# Interface replacements in a nanobody designed against an Azospirillum DUF4089 protein

## The starting complex

The target was a DUF4089 domain-containing protein from Azospirillum, possibly a single domain of it, and the binder was a 125-residue nanobody.

Target sequence: MPIRYDADLARFEAACTVEDALPLAEWLEATAVPRVDLSACTELHTALLQLLMAARPVVAAGPEDAFLGRVIPLPPTGP

Starting binder: QVQLVETGGGLVQAGGSLRLSCAASGRTSIIFAMAWFRQAPGTEREFVALIRRLGGTDYADSVKGRFVISRDNDKNMAYLQMNSLKSEDTAIYYCGAVLIDGGFLRLYGGGYDYWGQGTQVTVSS

The two are predicted to dock like this:
């Protein structure tokens, strides 16, 4: 599977598609302090990106420290 | 599929201003964001500024308040207005693009695809 889950860390590998969205959403809901590793991810479907921006996991590794936040900032957190 | 060309570099005195332009051509509809980076001799390429298709911006701390990024979506242009220039702003400035194609964000090459040849900015004291 292109997303590998190991306790509080999800490792994204290669092309991650919309078919990964439901397992990712369920894992994000079940994990108190989720962490993601994007360093081996080459393509990320926007459905998955939306899940990550809503859940705001810790980005443990990726292209650069602040890349996702610079590219697609979260909307203001509402009440 | 996308080509980027930077223009507007040159020699300027400290405290002066320059405006850089980045022209995108090709499959410009997949460009989600355009960004400026810079690289001085003996250093790594450093993020400067980014503008998203809908107008949101982000800046490196070292340039906040002095540089303004903007874009013209009709012309597929991004601009970097550089004010209050300092000698430490001397670098080759590169334009890069963030692509979303077919619903996928591309993460190759650190997330930025396609780079221009760069434009030299030299700030004299």
């Amino acid at each position: 599977m292109p997303i590998r889950y190991d306790a509080d860390l999800a490792r994204f590998e290669a092309a991650c598609t919309v078919e990964d969205a439901l397992p990712l959403a369920e894992w994000l809901e079940a994990t108190a302090v989720p962490r993601v590793d994007l360093s081996a991810c080459t393509e990320l479907h926007t459905a998955l990106l939306q899940l990550l921006m809503a859940a705001r996991p810790v980005v443990a590794a990726g292209p650069e420290d602040a890349f996702l936040g610079r590219v697609i900032p979260l909307p203001p957190t509402g009440p | 599929q996308v080509q980027l060309v930077e223009t507007g570099g040159g020699l300027v005195q400290a405290g002066g201003s320059l405006r850089l332009s980045c022209a995108a051509s090709g499959r410009t509809s997949i460009i989600f964001a355009m960004a400026w980076f810079r690289q001085a001799p003996g250093t790594e390429r450093e993020f400067v500024a980014l503008i998203r298709r809908l107008g949101g911006t982000d800046y490196a701390d070292s340039v906040k308040g002095r540089f303004v990024i903007s874009r013209d979506n009709d012309k597929n242009m991004a601009y970097l207005q550089m004010n209050s220039l300092k000698s430490e702003d001397t670098a080759i400035y590169y334009c890069g693009a963030v692509l979303i194609d077919g619903g996928f964000l591309r993460l190759y090459g650190g997330g930025y695809d396609y780079w221009g040849q760069g434009t030299q900015v030299t700030v004299s004291s």

All structures and effects described here were computed predictions of the binding interface, and none was measured. Residues are numbered sequentially along each chain, without an antibody numbering scheme.

In the starting model, CDR3 ran alongside a target strand, with the backbones of binder Gly103, Leu105 and Leu107 hydrogen bonded to target Thr46, Leu44 and Thr42, respectively. Binder Phe32, Val98 and Tyr112 rested on a helical patch formed by target Phe67 and Val71. Nearby, target Arg70 lay against binder Phe47 and Leu50 and formed a salt bridge with binder Asp58.

Each mutant was built on, and compared with, the best design at that point, called the parent. All replacements were in the binder.

## CDR2 and the CDR3 loop

Leu54Trp + Phe104Met was predicted to improve recognition of the target. Leu54 had made no consistent contact, whereas the larger tryptophan reached target Thr46, Leu49, Gln50 and Met53. Met104 kept the phenylalanine's contacts with target Thr17, Glu43, Leu44 and His45. The added surface at position 54 was a plausible explanation, although neither replacement was tested alone. This mutant became the parent.

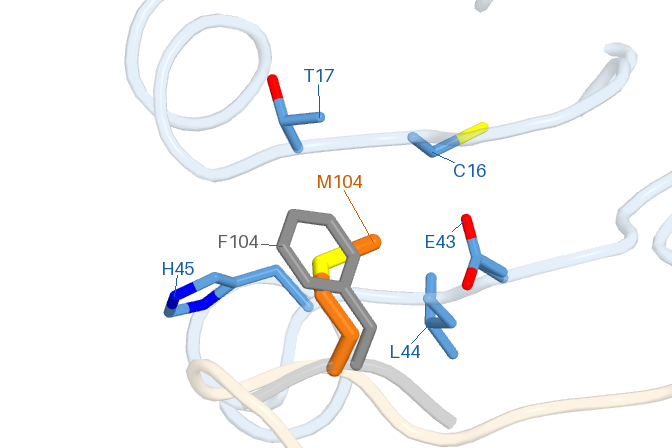
Phe104Met beside target Thr17, Glu43, Leu44 and His45, with the old side chain in gray, the new one in orange and target residues in blue. Dashes in these pictures mark polar contacts in a single prediction; some don't hold up in repeat predictions, and the text doesn't count them.

With Trp54Pro + Gly102Thr + Gly103Ile in place, the modelled binder fell far short of the parent and could not be placed reliably on the target. The mutant removed the tryptophan and put β-branched residues at two glycines, one grazing target His45 and the other hydrogen bonded to target Thr46. Either lost packing or a restricted backbone could have been responsible.

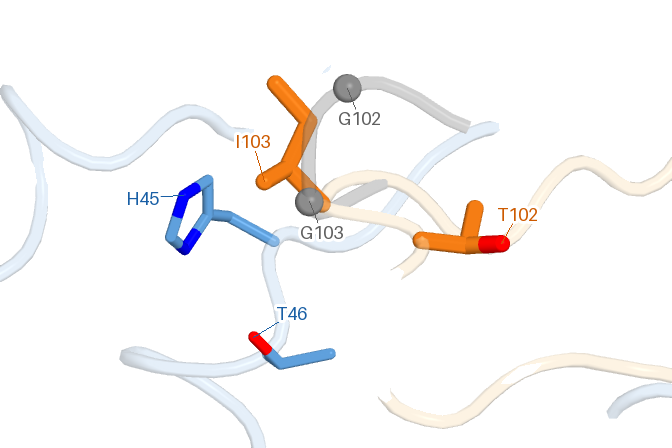
Gly102Thr and Gly103Ile near target His45 and Thr46.

The predicted affinity of Gly56Asn + Gly103Asp decreased. Position 56 made no steady contact before or after. Asp103 touched target His45 and kept the backbone-to-backbone bond to Thr46, but the glycine's second hydrogen bond to that residue disappeared, as did packing of binder Ile100 on it. A side chain at 103 may have unsettled this part of the loop.

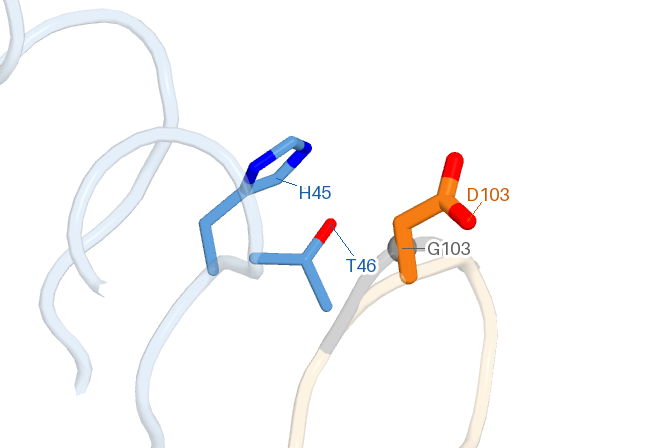
Gly103Asp with target His45 and Thr46.

For Asp58Phe + Gly103Glu + Gly110Leu, the computed interface was far worse than the parent's, and no dependable binding pose emerged. Phenylalanine could not supply the salt bridge to target Arg70. Leucine added bulk where Gly110 had only brushed target Asp65, Phe67 and Leu68, and Gly103 was again replaced. The three effects could not be separated.

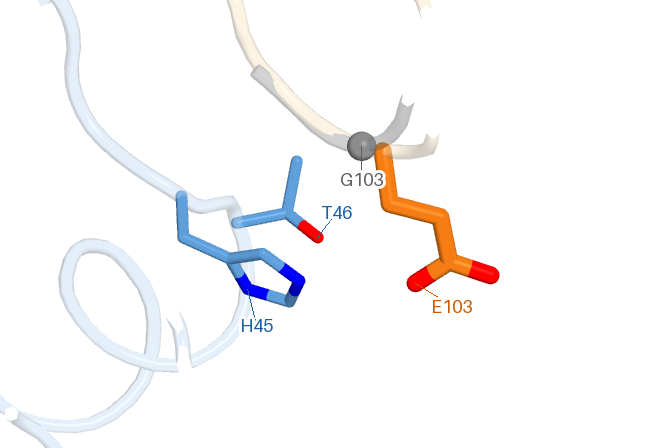
Gly103Glu alongside target His45 and Thr46.

## The helical patch around target Phe67

As a variant of the parent, Ala33Ile + Gly111Pro was predicted to be a much weaker binder. Both residues gained packing, Ile33 on target Val71 and Pro111 on target Phe67, where the glycine had only skimmed Leu68. However, binder Leu50 and Arg52 lost their packing on Val71, suggesting that the added bulk displaced existing contacts.

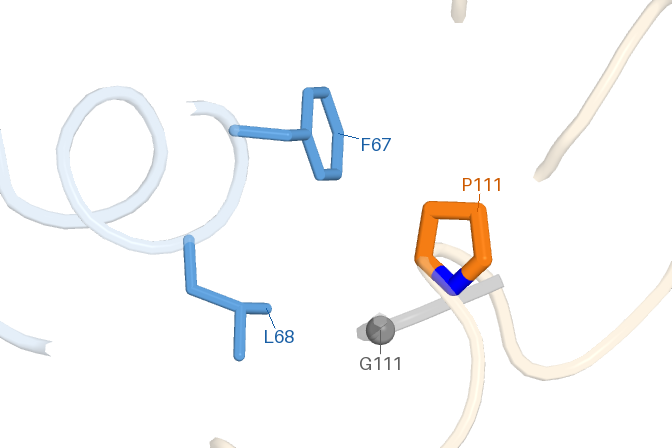
Gly111Pro near target Phe67 and Leu68.

Recognition was expected to improve with Arg52Thr + Trp54Phe + Gly111Pro. Thr52 gave up the arginine's hydrogen bonds to the backbone of target Arg70 and Val71 but still packed on Val71. Phe54 left the tryptophan's site for target Thr77, and Pro111 lay against target Asp65 and Phe67.

The pose shifted, so that target Phe67 met binder Phe32 and Ala33 instead of Ala35, Phe37 and Phe47. The gain may have reflected this repacking as a whole, and it showed that Pro111 was acceptable in this setting. All three replacements were carried forward.

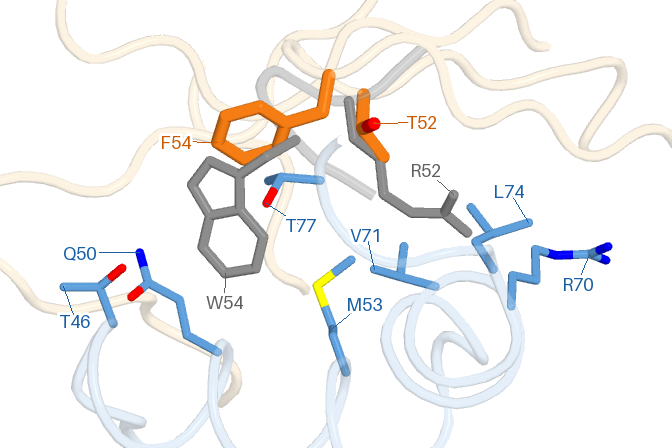
Arg52Thr and Trp54Phe among target Thr46, Gln50, Met53, Arg70, Val71 and Thr77.

## The target strand edge

With Leu107Ile + Tyr108Ser, the binder appeared in the model to outbind the parent. Ile107 retained the leucine's packing on target Cys41, Thr42 and Leu68 and added Glu43 and Pro63. Ser108 still touched Thr42 but lost the tyrosine's contact with Glu43. Both positions kept their backbone bonds to Thr42. Isoleucine's preference for extended backbones may have suited this site, though the credit belonged to the pair. This mutant became the parent.

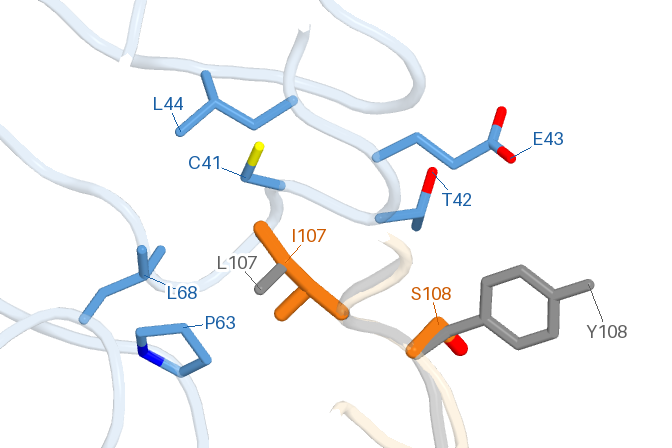
Leu107Ile and Tyr108Ser with target Cys41, Thr42, Glu43, Pro63 and Leu68.

On the new parent, the computed affinity of Gly56Asn + Gly103Asp fell sharply. Asp103 again added packing on target His45 while remaining bonded to Thr46. Asn56 reached target Met53, whereas the glycine had only grazed Leu74. Three contacts were lost elsewhere: binder Phe32 with target Val71, Phe54 with Thr77, and the packing of Asp58 on Arg70. These losses probably outweighed the local gains.

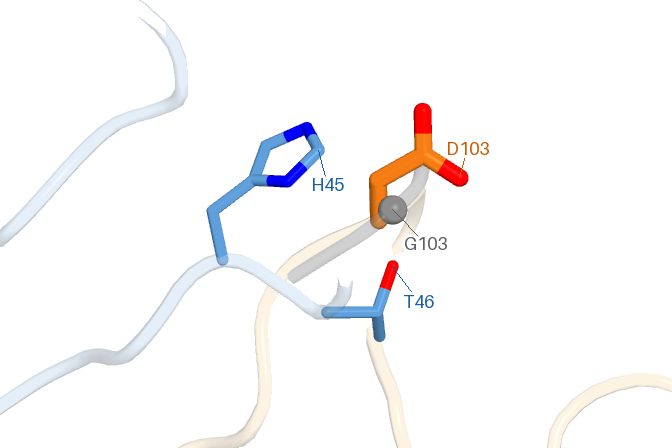
Gly103Asp next to target His45 and Thr46.

## The helical patch and the target's C-terminal loop

The predicted interface of Ala33Ile + Gly56Asn was far poorer than the parent's. Ile33 packed on target Phe67, as alanine had, and Asn56 packed on target Leu74 and hydrogen bonded to the backbone of Pro75 and Thr77. Binder Phe32, however, lost both Phe67 and Val71. Isoleucine may have crowded the patch, and the new hydrogen bonds evidently did not compensate.

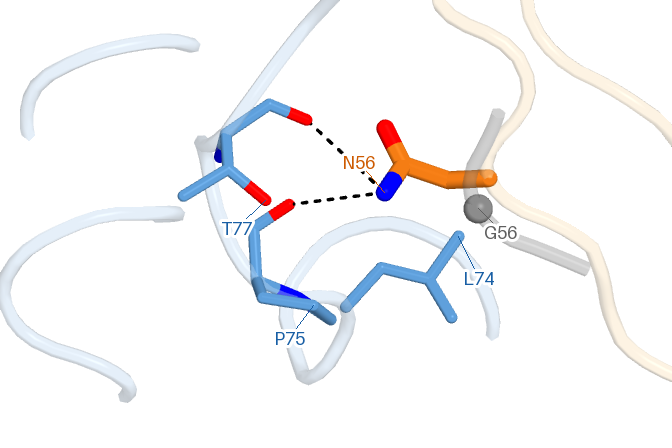
Gly56Asn beside target Leu74, Pro75 and Thr77.

Asp58Thr + Val98Met + Tyr112Phe was modelled as a much weaker binder than the parent. Neutral Thr58 still touched target Arg70 but formed no salt bridge. Met98 extended the valine's contact with target Phe67 to Val71, while binder Phe32 and Ala33 lost Phe67. Position 112 remained marginal. Both the missing charge and competition from the longer methionine were plausible causes.

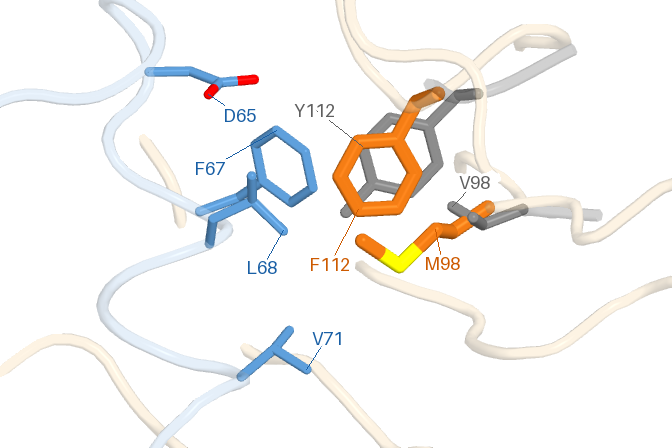
Val98Met and Tyr112Phe near target Asp65, Phe67, Leu68 and Val71.

Thr52Leu + Gly56Asn was predicted to impair recognition. Leu52 packed on target Val71, as threonine had, but binder Phe32 and Leu50 no longer did. Asn56 bonded to the backbone of target Pro75 and took over the Thr77 contact from binder Phe54. The larger side chains seemed mainly to displace their neighbors.

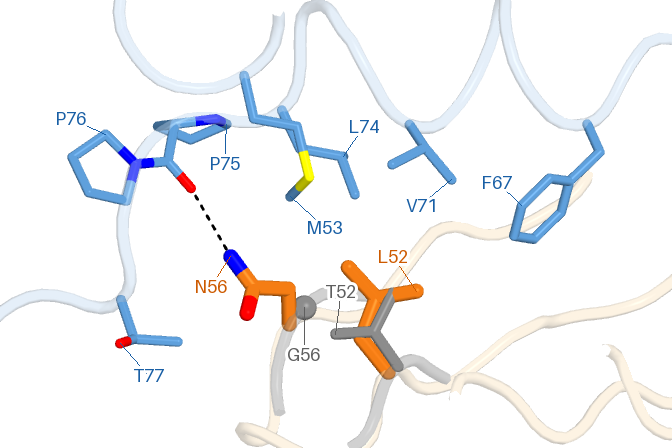
Thr52Leu and Gly56Asn with target Val71, Leu74, Pro75 and Thr77.

With Phe32Leu + Pro111Gly in place, the binder was computed to underperform the parent by a wide margin. Phe32 had spanned target Leu49, Phe67 and Val71, whereas leucine reached only Phe67. Gly111 lost the proline's packing on target Asp65 and Phe67. A new backbone bond from binder Gly110 to Phe67 apparently could not offset the reduced coverage of this hydrophobic patch.

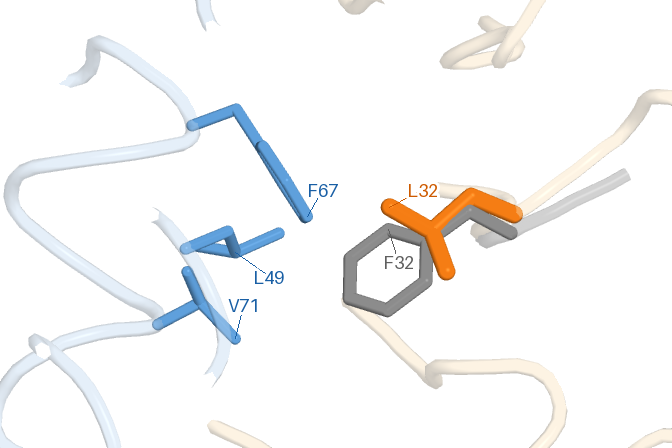
Phe32Leu facing target Leu49, Phe67 and Val71.

The expected affinity of Gly56Asn + Tyr112Val dropped steeply. Asn56 only brushed target Pro73, while Val112 packed on target Phe67, which the tyrosine had scarcely touched. Phe67 moved from binder Phe32 and Ala33 back to Ala35, Phe37 and Phe47, and binder Phe54 lost target Thr77. This partial return to the earlier arrangement may have accounted for the decline.

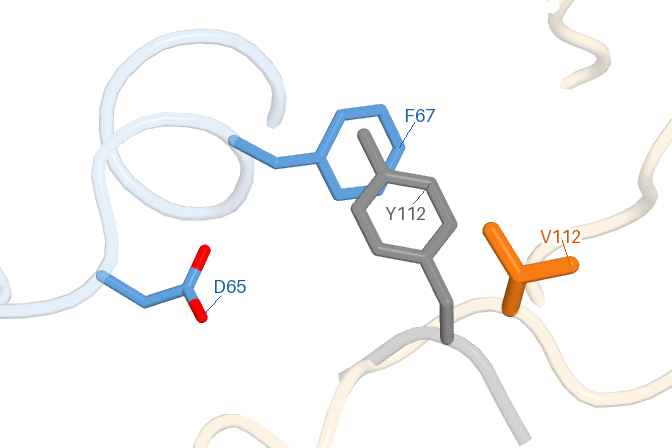
Gly56Asn's companion replacement, Tyr112Val, near target Asp65 and Phe67.

## CDR2 and CDR3 across the interface

The computed interface for Tyr59His + Gly103Val + Tyr112Ile was far inferior to the parent's, with no trustworthy pose. The tyrosines had made only glancing contacts, Tyr59 with target Arg70 and Tyr112 with target Asp65 and Phe67. Suspicion therefore fell on the branched valine at the backbone bond to target Thr46, although its effect was not isolated.

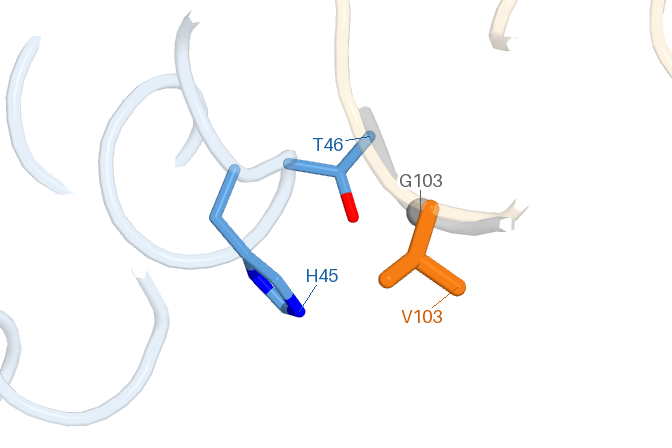
Gly103Val close to target His45 and Thr46.

As a variant of the parent, Phe54Trp + Gly56Asn was predicted to bind much more weakly. Trp54 regained target Thr46, Leu49, Gln50 and Met53 and made a backbone hydrogen bond to Thr77, while Asn56 bonded to the backbone of target Pro75. Binder Phe32, Asp58 and Ile100 lost packing on target Val71, Arg70 and Thr46, respectively. The contacts alone did not explain so large a decline.

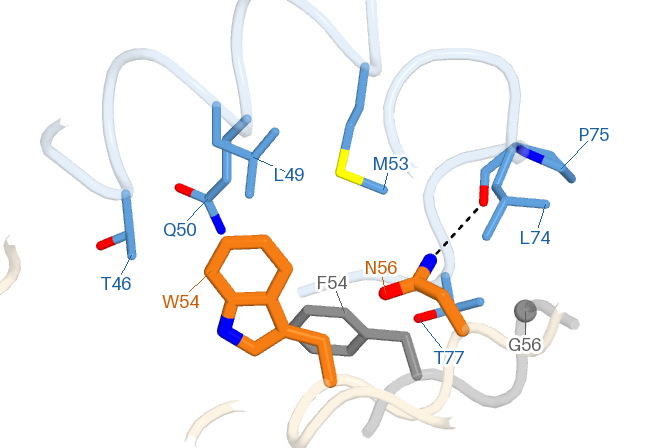
Phe54Trp and Gly56Asn among target Thr46, Leu49, Gln50, Met53, Pro75 and Thr77.

Gly56Asn + Gly103Asp + Ile107Leu was expected to worsen recognition greatly. Asn56 engaged target Leu74, Pro75 and Thr77, and Asp103 touched target His45, but binder Phe32 again lost Val71 and Phe54 lost Thr77. Leu107 gave up the isoleucine's contacts with target Glu43 and Pro63. The two glycine replacements had already fared very poorly together on this parent, so little could be attributed to the leucine.

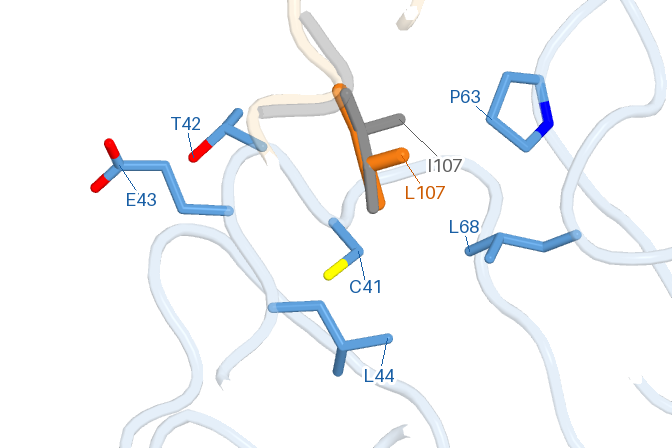
Ile107Leu with target Cys41, Thr42, Glu43, Pro63 and Leu68.

## The final interface

The best design carried Arg52Thr + Leu54Phe + Phe104Met + Leu107Ile + Tyr108Ser + Gly111Pro. Its interface was confidently modelled and was predicted to be far better than the starting one.

Final binder: QVQLVETGGGLVQAGGSLRLSCAASGRTSIIFAMAWFRQAPGTEREFVALITRFGGTDYADSVKGRFVISRDNDKNMAYLQMNSLKSEDTAIYYCGAVLIDGGMLRISGGPYDYWGQGTQVTVSS

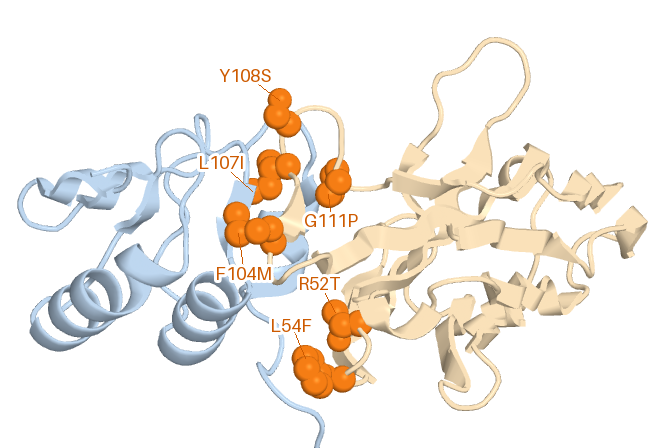
The whole final complex, with the target in pale blue, the binder in pale orange and side chains differing from the start as orange spheres.

Along the target strand, the predictions favored backbone pairing through binder positions 103, 105, 107 and 108, with hydrophobic Met104 and Ile107 beside it and a small serine sufficient at 108. On the helical patch, they favored aromatic Phe32 across target Leu49, Phe67 and Val71, supported by Leu50 and compact residues at Ala33, Thr52, Val98 and Pro111. The preferred design also kept acidic Asp58 paired with target Arg70 and Phe54 against target Thr77.

The predictions disfavored every mutant that replaced Gly103, removed Asp58, or introduced Asn56 or Ile33, although each of these changes was tested only in combination. Added bulk that gained a local contact while displacing Phe32 from the target's Phe67 and Val71 patch was a recurring feature to avoid.